A nanobody against the sulfurtransferase TusA

A protein surface that mixes hydrocarbon with amides and carboxylates poses a double problem: a binder must cover the nonpolar parts closely while leaving the polar groups with water or a new partner. The site considered here, on the bacterial sulfurtransferase TusA, is such a surface, formed mostly by helices and a short stretch of loop. The structures and binding effects described, however plausible, are computed predictions and have not been measured.

The target sequence is: MKQLELDARRLLCPLPVIKTQNKVAELSSGDLLKVICTDPGALSDIPAWARIHGHQIVESVEEGDEITITVRVGA

The starting binder is a nanobody with the sequence: QVQLQESGGGLVQPGGSLRLSCAASGSISSFDAVGWYRQAPGKQREPVAISTRDGGTFYAEPVKGRFTISRDNAQNKVYLQMNSLKPEDTAVYYCWLFDLARFSSSWGQGTQVTVSS

In silico complex, binder last:
């Protein structure tokens, strides 16, 4: 089980979800990916993407202008 | 179903340039993003350059400053200008479209780029 970070700050929709999809393709079931974003559109796109592809959103945190969304890679 | 066909690949010396073209059979402006991926032998397909509908661009770190994505929505074409080519740019380059509503991709057949002295 790996825990990784993905810097998607200063990227506008749909780039954060595209980068998340590309990175998750390199990962295995059970791995954690912490996606760091600044575009609030990521709060809609990433969870919707995760739902369709069978991944789990384990945490979403907003601190200042940064949004951190943690994804557990599904089977 | 939009079909994509790449052209412009080939053999080039280090430091050289190539311009890739991608012809789409339908409207590229209806997609949320268009771009180029590449796959070197034994490696995973990776993003190279992406142009979003709202005018944003993304470049992979190894190609920043050397590659430029552009598009012609009226002609349904996507281009990749590749300058200062290096041996590590050798790969099959794929044209790509992204539909955000479905989180789905459409891929071309690929065009080989080989950078070798």

Residues are numbered sequentially along each chain, not by an antibody scheme. In the binder's third complementarity-determining loop (CDR3), Trp96 and Phe98 rest on target Ile18, Leu100 meets target Pro14, and Phe103 lies against target Val17, Ala48, Trp49 and Ile52. From CDR2, Ile50, Thr52 and Phe58 gather around target Leu15. In the framework, Tyr37 hydrogen-bonds to target Asn22, Pro47 touches the same residue, and Gln44 meets target Glu26. Each trial makes one or more swaps in the best binder so far, called the reference.

Trial 1 swaps Asp32→Phe in CDR1, and predicted binding is greatly reduced. The aspartate only grazes target Pro14, and with phenylalanine the binder can no longer be placed reliably on the target. A ring might seem a good partner for proline, but there may be no room for one here.

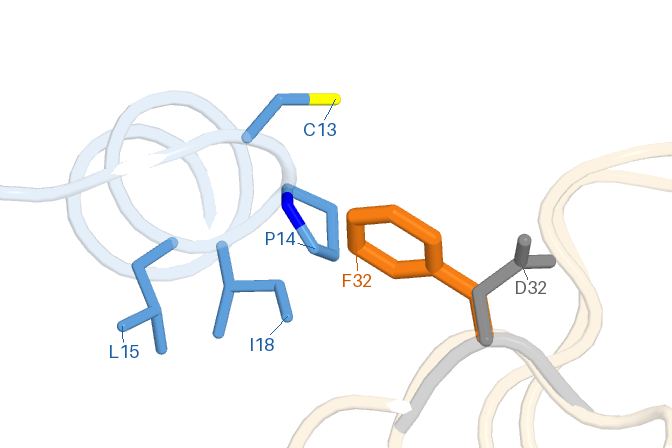
Asp32→Phe, laid onto the earlier design's pose, with the old side chain gray, the new one orange, and target Cys13, Pro14, Leu15 and Ile18 blue. Throughout, dashed lines are the polar contacts of just the one model drawn; the text counts only contacts that most of the models share.

In trial 2, Ser105→Asp in CDR3 is computed to be favorable. Serine makes marginal contact with target Gln21, whereas aspartate forms a hydrogen bond to it. A carboxylate reaches farther than a serine hydroxyl and is a good acceptor for an amide, which probably explains the gain. Although binder Phe58 loosens its contact with target Lys19, this variant becomes the reference.

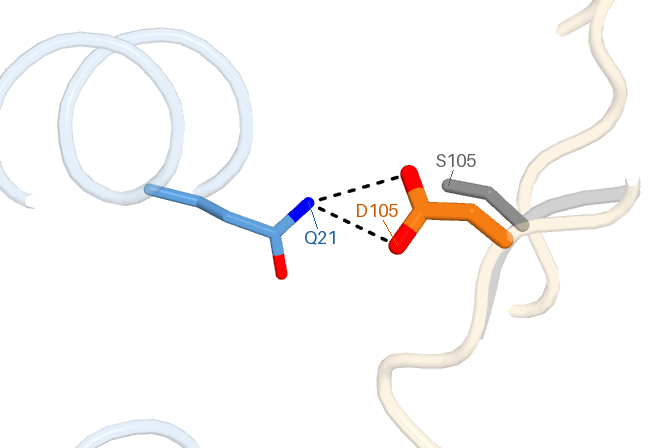
Ser105→Asp beside target Gln21.

Trial 3 combines Leu100→Tyr/Phe103→Ile in CDR3 and is far inferior by the score. In the reference, Leu100 lies on target Pro14 and Asp45, while Phe103 spans target Val17, Asp45, Ala48, Trp49 and Ile52. The variant has no dependable bound structure. Enlarging one side chain while shrinking the other could spoil the loop's fit, but this trial cannot separate the two effects.

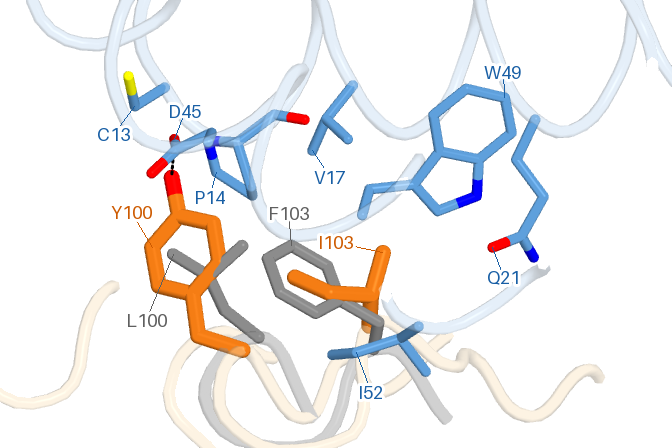
Leu100→Tyr/Phe103→Ile with target Pro14, Val17, Asp45, Trp49 and Ile52.

Ala33→Met, the CDR1 swap of trial 4, is expected to hurt badly. The alanine methyl brushes target Pro14 and Ile18, and no convincing complex emerges with methionine. Light contact need not mean spare room, and the longer chain may hold the two surfaces apart.

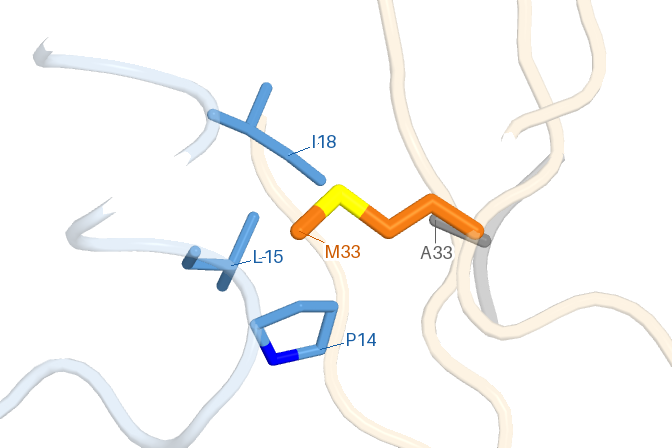
Ala33→Met, laid onto the earlier design's pose, near target Pro14, Leu15 and Ile18.

With Arg53→Lys in CDR2, trial 5 leaves predicted binding essentially unchanged. Neither side chain keeps a lasting contact with the target, and both are positively charged, so the interface presumably senses little difference. The reference keeps arginine.

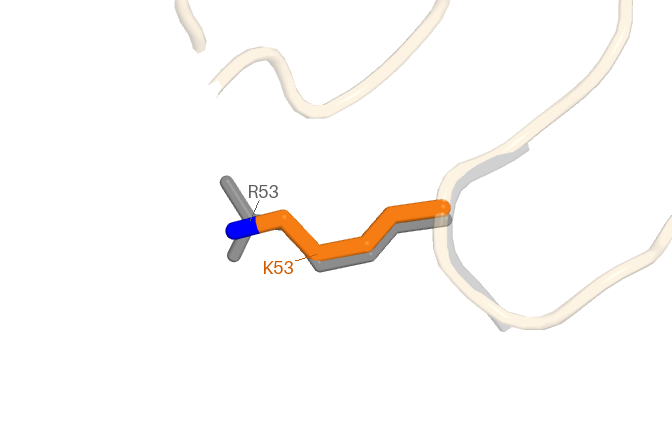
Arg53→Lys, with no target residue close enough to be drawn.

Trial 6 makes the CDR3 swaps Phe98→Ile/Phe103→Lys, which are computed to be strongly unfavorable. Phe98 had covered target Val17 and Ile18, and Phe103 the largely nonpolar patch around target Trp49. With both rings gone, the binder's position becomes uncertain. Lost aromatic surface and the cost of burying a lysine charge are both plausible causes.

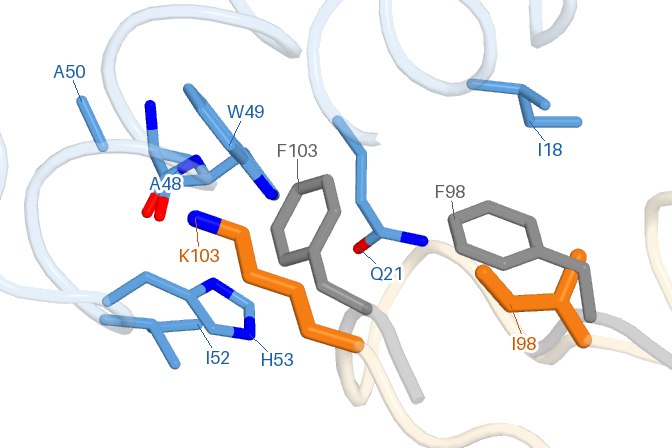
Phe98→Ile/Phe103→Lys, laid onto the earlier design's pose, with target Ile18, Gln21, Ala48, Trp49 and Ile52.

In trial 7, Ala33→Val sharply reduces predicted binding. Alanine's light touch on target Pro14 and Ile18 gives way to a complex too uncertain to interpret. Valine adds only two methyl groups, yet fares as poorly as flexible methionine, suggesting that this CDR1 position has little space for anything beyond alanine.

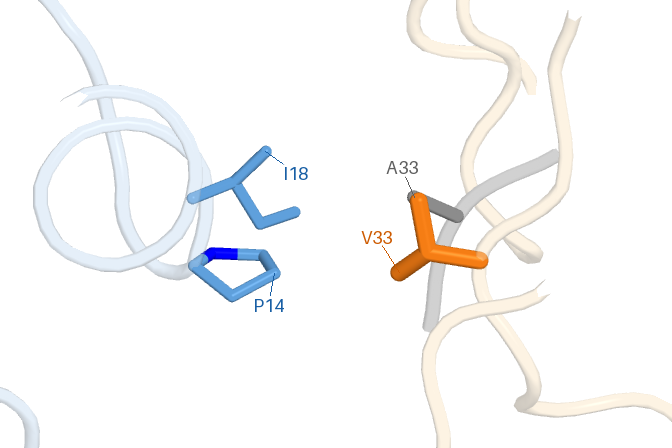
Ala33→Val next to target Pro14 and Ile18.

Trial 8 tests Phe103→Leu alone, and the variant is far inferior by the score. The ring's contacts, from target Val17 across to Trp49 and Ile52, are not replaced by any well-defined arrangement. Since leucine is also nonpolar, hydrophobicity alone seems insufficient, and the patch probably needs the breadth and flat face of the ring.

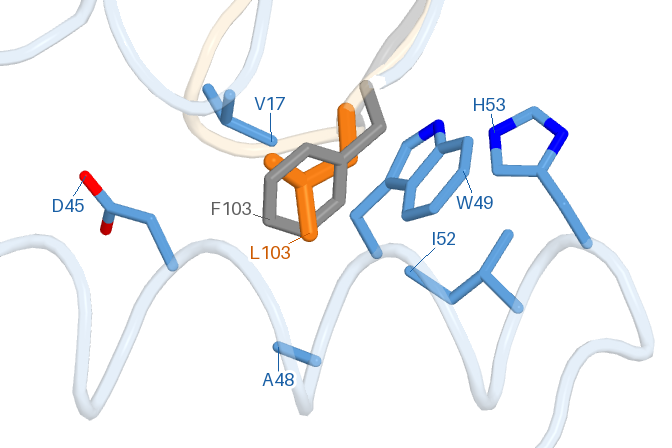
Phe103→Leu among target Val17, Asp45, Ala48, Trp49, Ile52 and His53.

The CDR2 pair Thr52→Phe/Phe58→Tyr, in trial 9, is expected to hurt severely. In the reference, Thr52 sits against target Pro14 and Leu15, while Phe58 skims target Leu15 and Lys19. The variant cannot be positioned with confidence. Replacing compact threonine with a ring is the larger steric change and could cause crowding, although neither swap is tested alone.

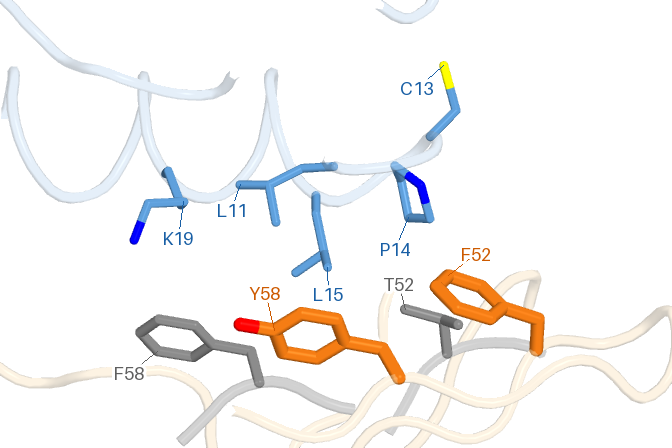
Thr52→Phe/Phe58→Tyr with target Leu11, Cys13, Pro14, Leu15 and Lys19.

Trial 10, Phe103→Glu, is computed to be highly unfavorable. No credible binding mode remains once the ring leaves the patch around target Trp49. A carboxylate there would face hydrocarbon and the like charge of target Asp45. Because leucine also fares badly, however, loss of the ring may be explanation enough.

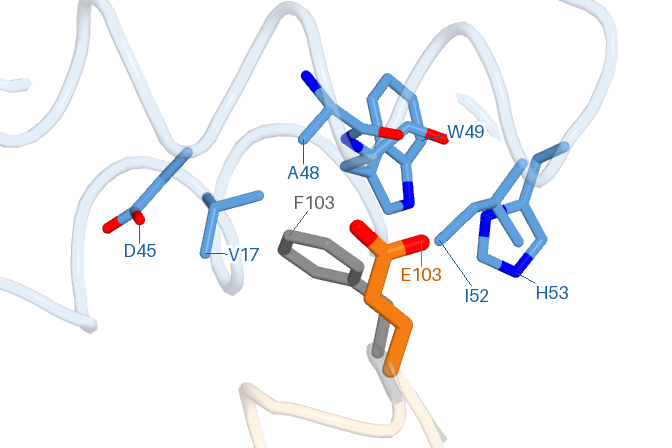
Phe103→Glu, laid onto the earlier design's pose, with target Val17, Asp45, Trp49 and Ile52.

Trial 11 makes Leu100→Tyr by itself, and predicted binding is much reduced. Tyrosine keeps leucine's contacts with target Pro14 and Asp45, adds target Cys13 and Val17, and hydrogen-bonds to that aspartate. Elsewhere, the backbone of binder Phe103 gains a hydrogen bond to target His53, while binder Thr52 loses its contact with target Pro14. The bulky ring may shift the binder, but these contacts, mostly gains, do not explain so large a loss.

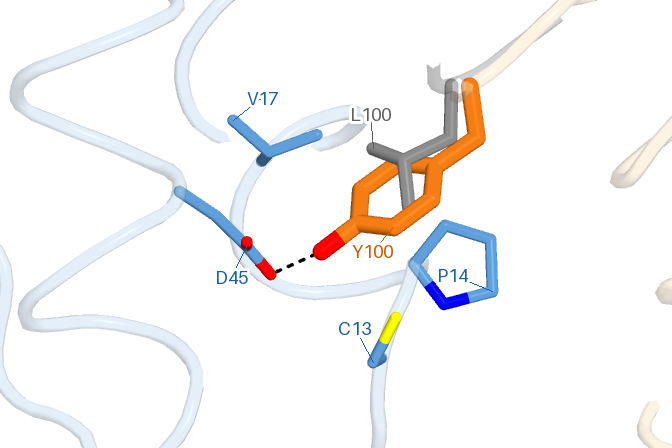
Leu100→Tyr against target Cys13, Pro14, Val17 and Asp45.

In trial 12, Asp54→Gly/Ala101→Lys is expected to help. Asp54, in CDR2, had only a glancing contact with target Cys13, and glycine has no persistent one. Position 101, in CDR3, has no steady partner before or after. Direct contacts therefore do not account for the gain, which might come from altered loop flexibility or a more positive net charge. Both swaps pass into the reference.

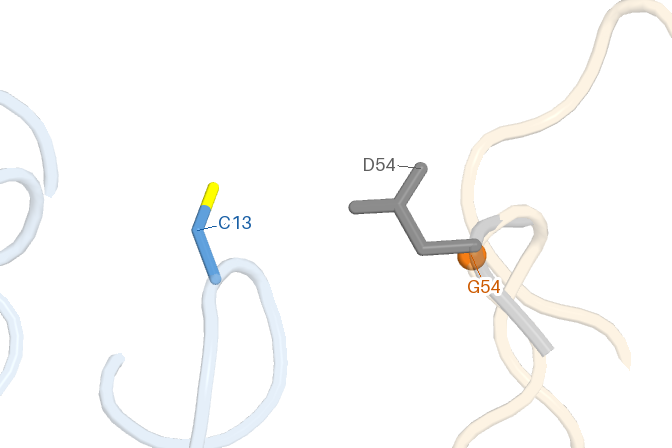
Asp54→Gly near target Cys13.

Trial 13, Phe58→Tyr/Asp105→Glu, is inferior by the score. Tyrosine settles onto target Leu15, which phenylalanine only skimmed, and glutamate retains the hydrogen bond to target Gln21. Nothing in these contacts clearly explains the decline. The longer, more flexible glutamate may pay more to make the same bond, but the two swaps cannot be judged separately here.

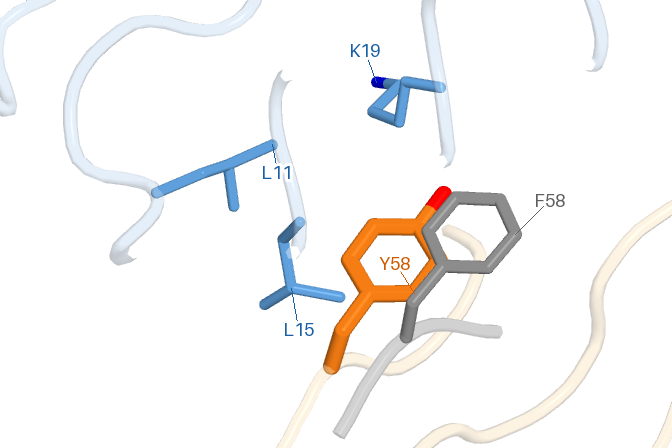
Phe58→Tyr with target Leu11, Leu15 and Lys19.

Val34→Ala in CDR1 is computed to be about neutral in trial 14. Neither residue engages the target steadily, so the two lost methyl groups apparently matter little to the interface. Valine stays in the reference.

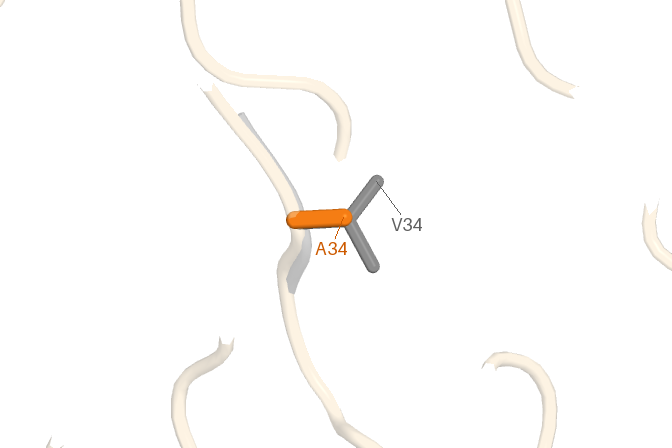
Val34→Ala, with no target residue near enough to appear.

Trial 15 joins Phe58→Tyr/Leu100→Met, and predicted binding is improved. Tyrosine again turns a faint contact with target Leu15 into a firm one. Methionine preserves leucine's contacts with target Pro14 and Asp45 and also reaches target Val17. Tyrosine at position 100 reached that valine too, so any advantage of methionine probably lies in its slender, adaptable shape. The credit belongs to the pair, and both swaps are carried forward.

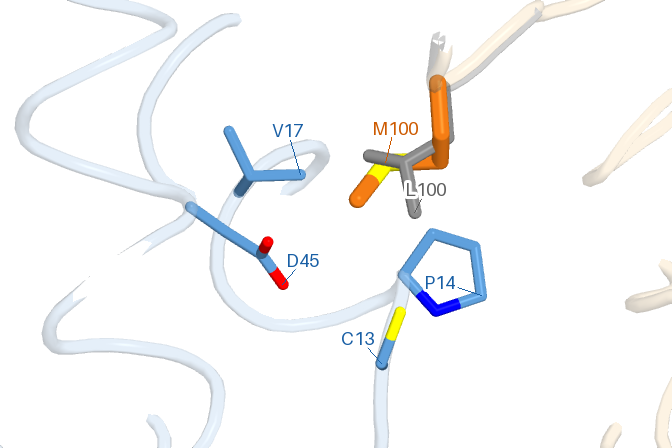
Leu100→Met against target Cys13, Pro14, Val17 and Asp45.

In trial 16, Asp105→Thr is expected to hurt greatly. The hydrogen bond to target Gln21 dwindles to a slight touch. Binder Pro47 also leaves target Asn22, while binder Ile50 and Phe98 gain contacts with target Leu15 and Pro14, respectively. Threonine, like the original serine, seems too short to hold the glutamine, and the added nonpolar contacts do not appear to compensate.

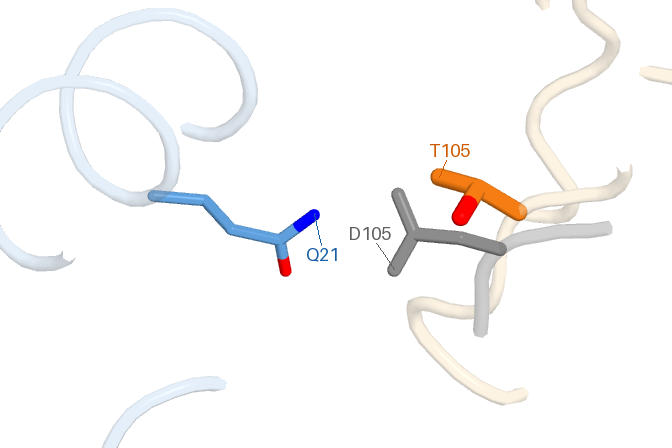
Asp105→Thr beside target Gln21.

Trial 17 swaps Phe98→Leu, which is computed to be very unfavorable. Phenylalanine bridges target Val17 and Ile18, whereas leucine retains only the isoleucine, which binder Ile50 now touches as well. The smaller side chain probably leaves part of this nonpolar surface poorly covered.

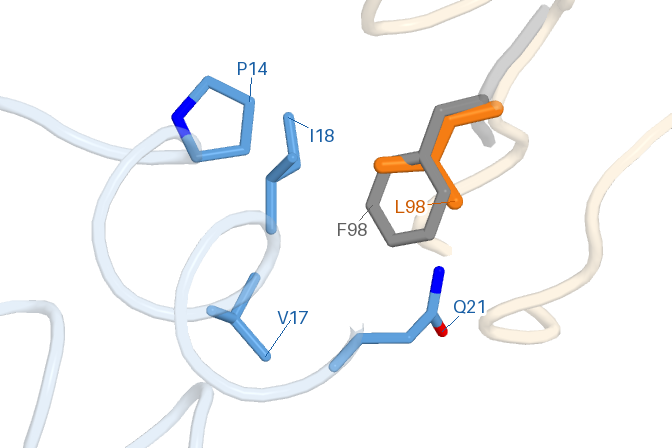
Phe98→Leu with target Pro14, Val17, Ile18 and Gln21.

The best design overall is that of trial 15, carrying Asp54→Gly/Phe58→Tyr/Leu100→Met/Ala101→Lys/Ser105→Asp. Its predicted binding is greatly improved over the start, and its interface is modelled with confidence.

Its sequence is: QVQLQESGGGLVQPGGSLRLSCAASGSISSFDAVGWYRQAPGKQREPVAISTRGGGTYYAEPVKGRFTISRDNAQNKVYLQMNSLKPEDTAVYYCWLFDMKRFSDSWGQGTQVTVSS

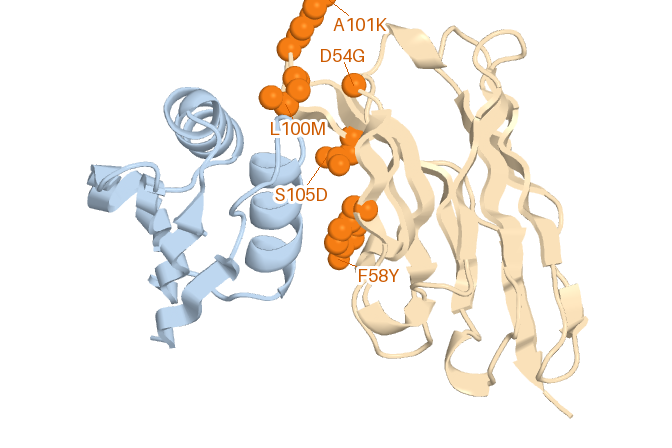
The whole final complex, with the target pale blue, the binder pale orange, and the side chains that differ from the start as orange spheres.

Against this face of TusA, the predictions favor a closely fitted nonpolar center supplied mainly by CDR3. Binder Phe103 covers target Val17, Ala48, Trp49 and Ile52, binder Phe98 bridges target Val17 and Ile18, and binder Trp96 adds to the cover on that isoleucine. Both phenylalanines are best kept, since even leucine is a poor substitute. Flexible methionine at binder position 100, reaching target Pro14, Val17 and Asp45, is favored together with tyrosine at 58, on target Leu15. Around this center, the modelled hydrogen bonds run from binder Asp105 to target Gln21, from binder Tyr37 to target Asn22, and from the backbone of binder Phe103 to target His53. Glycine at binder position 54 and lysine at 101 are favored as a pair, despite having no steady contacts.

The predictions argue against enlarging binder Ala33, putting phenylalanine at 32 or tyrosine at 100, and probably against a ring at 52, all positions close to target Pro14. They also disfavor a charge in place of the ring at binder position 103, and a short hydroxyl side chain in place of the aspartate at 105. What they favor is broad rings over the target's helices, small or supple side chains near its proline, and a short carboxylate within reach of its Gln21.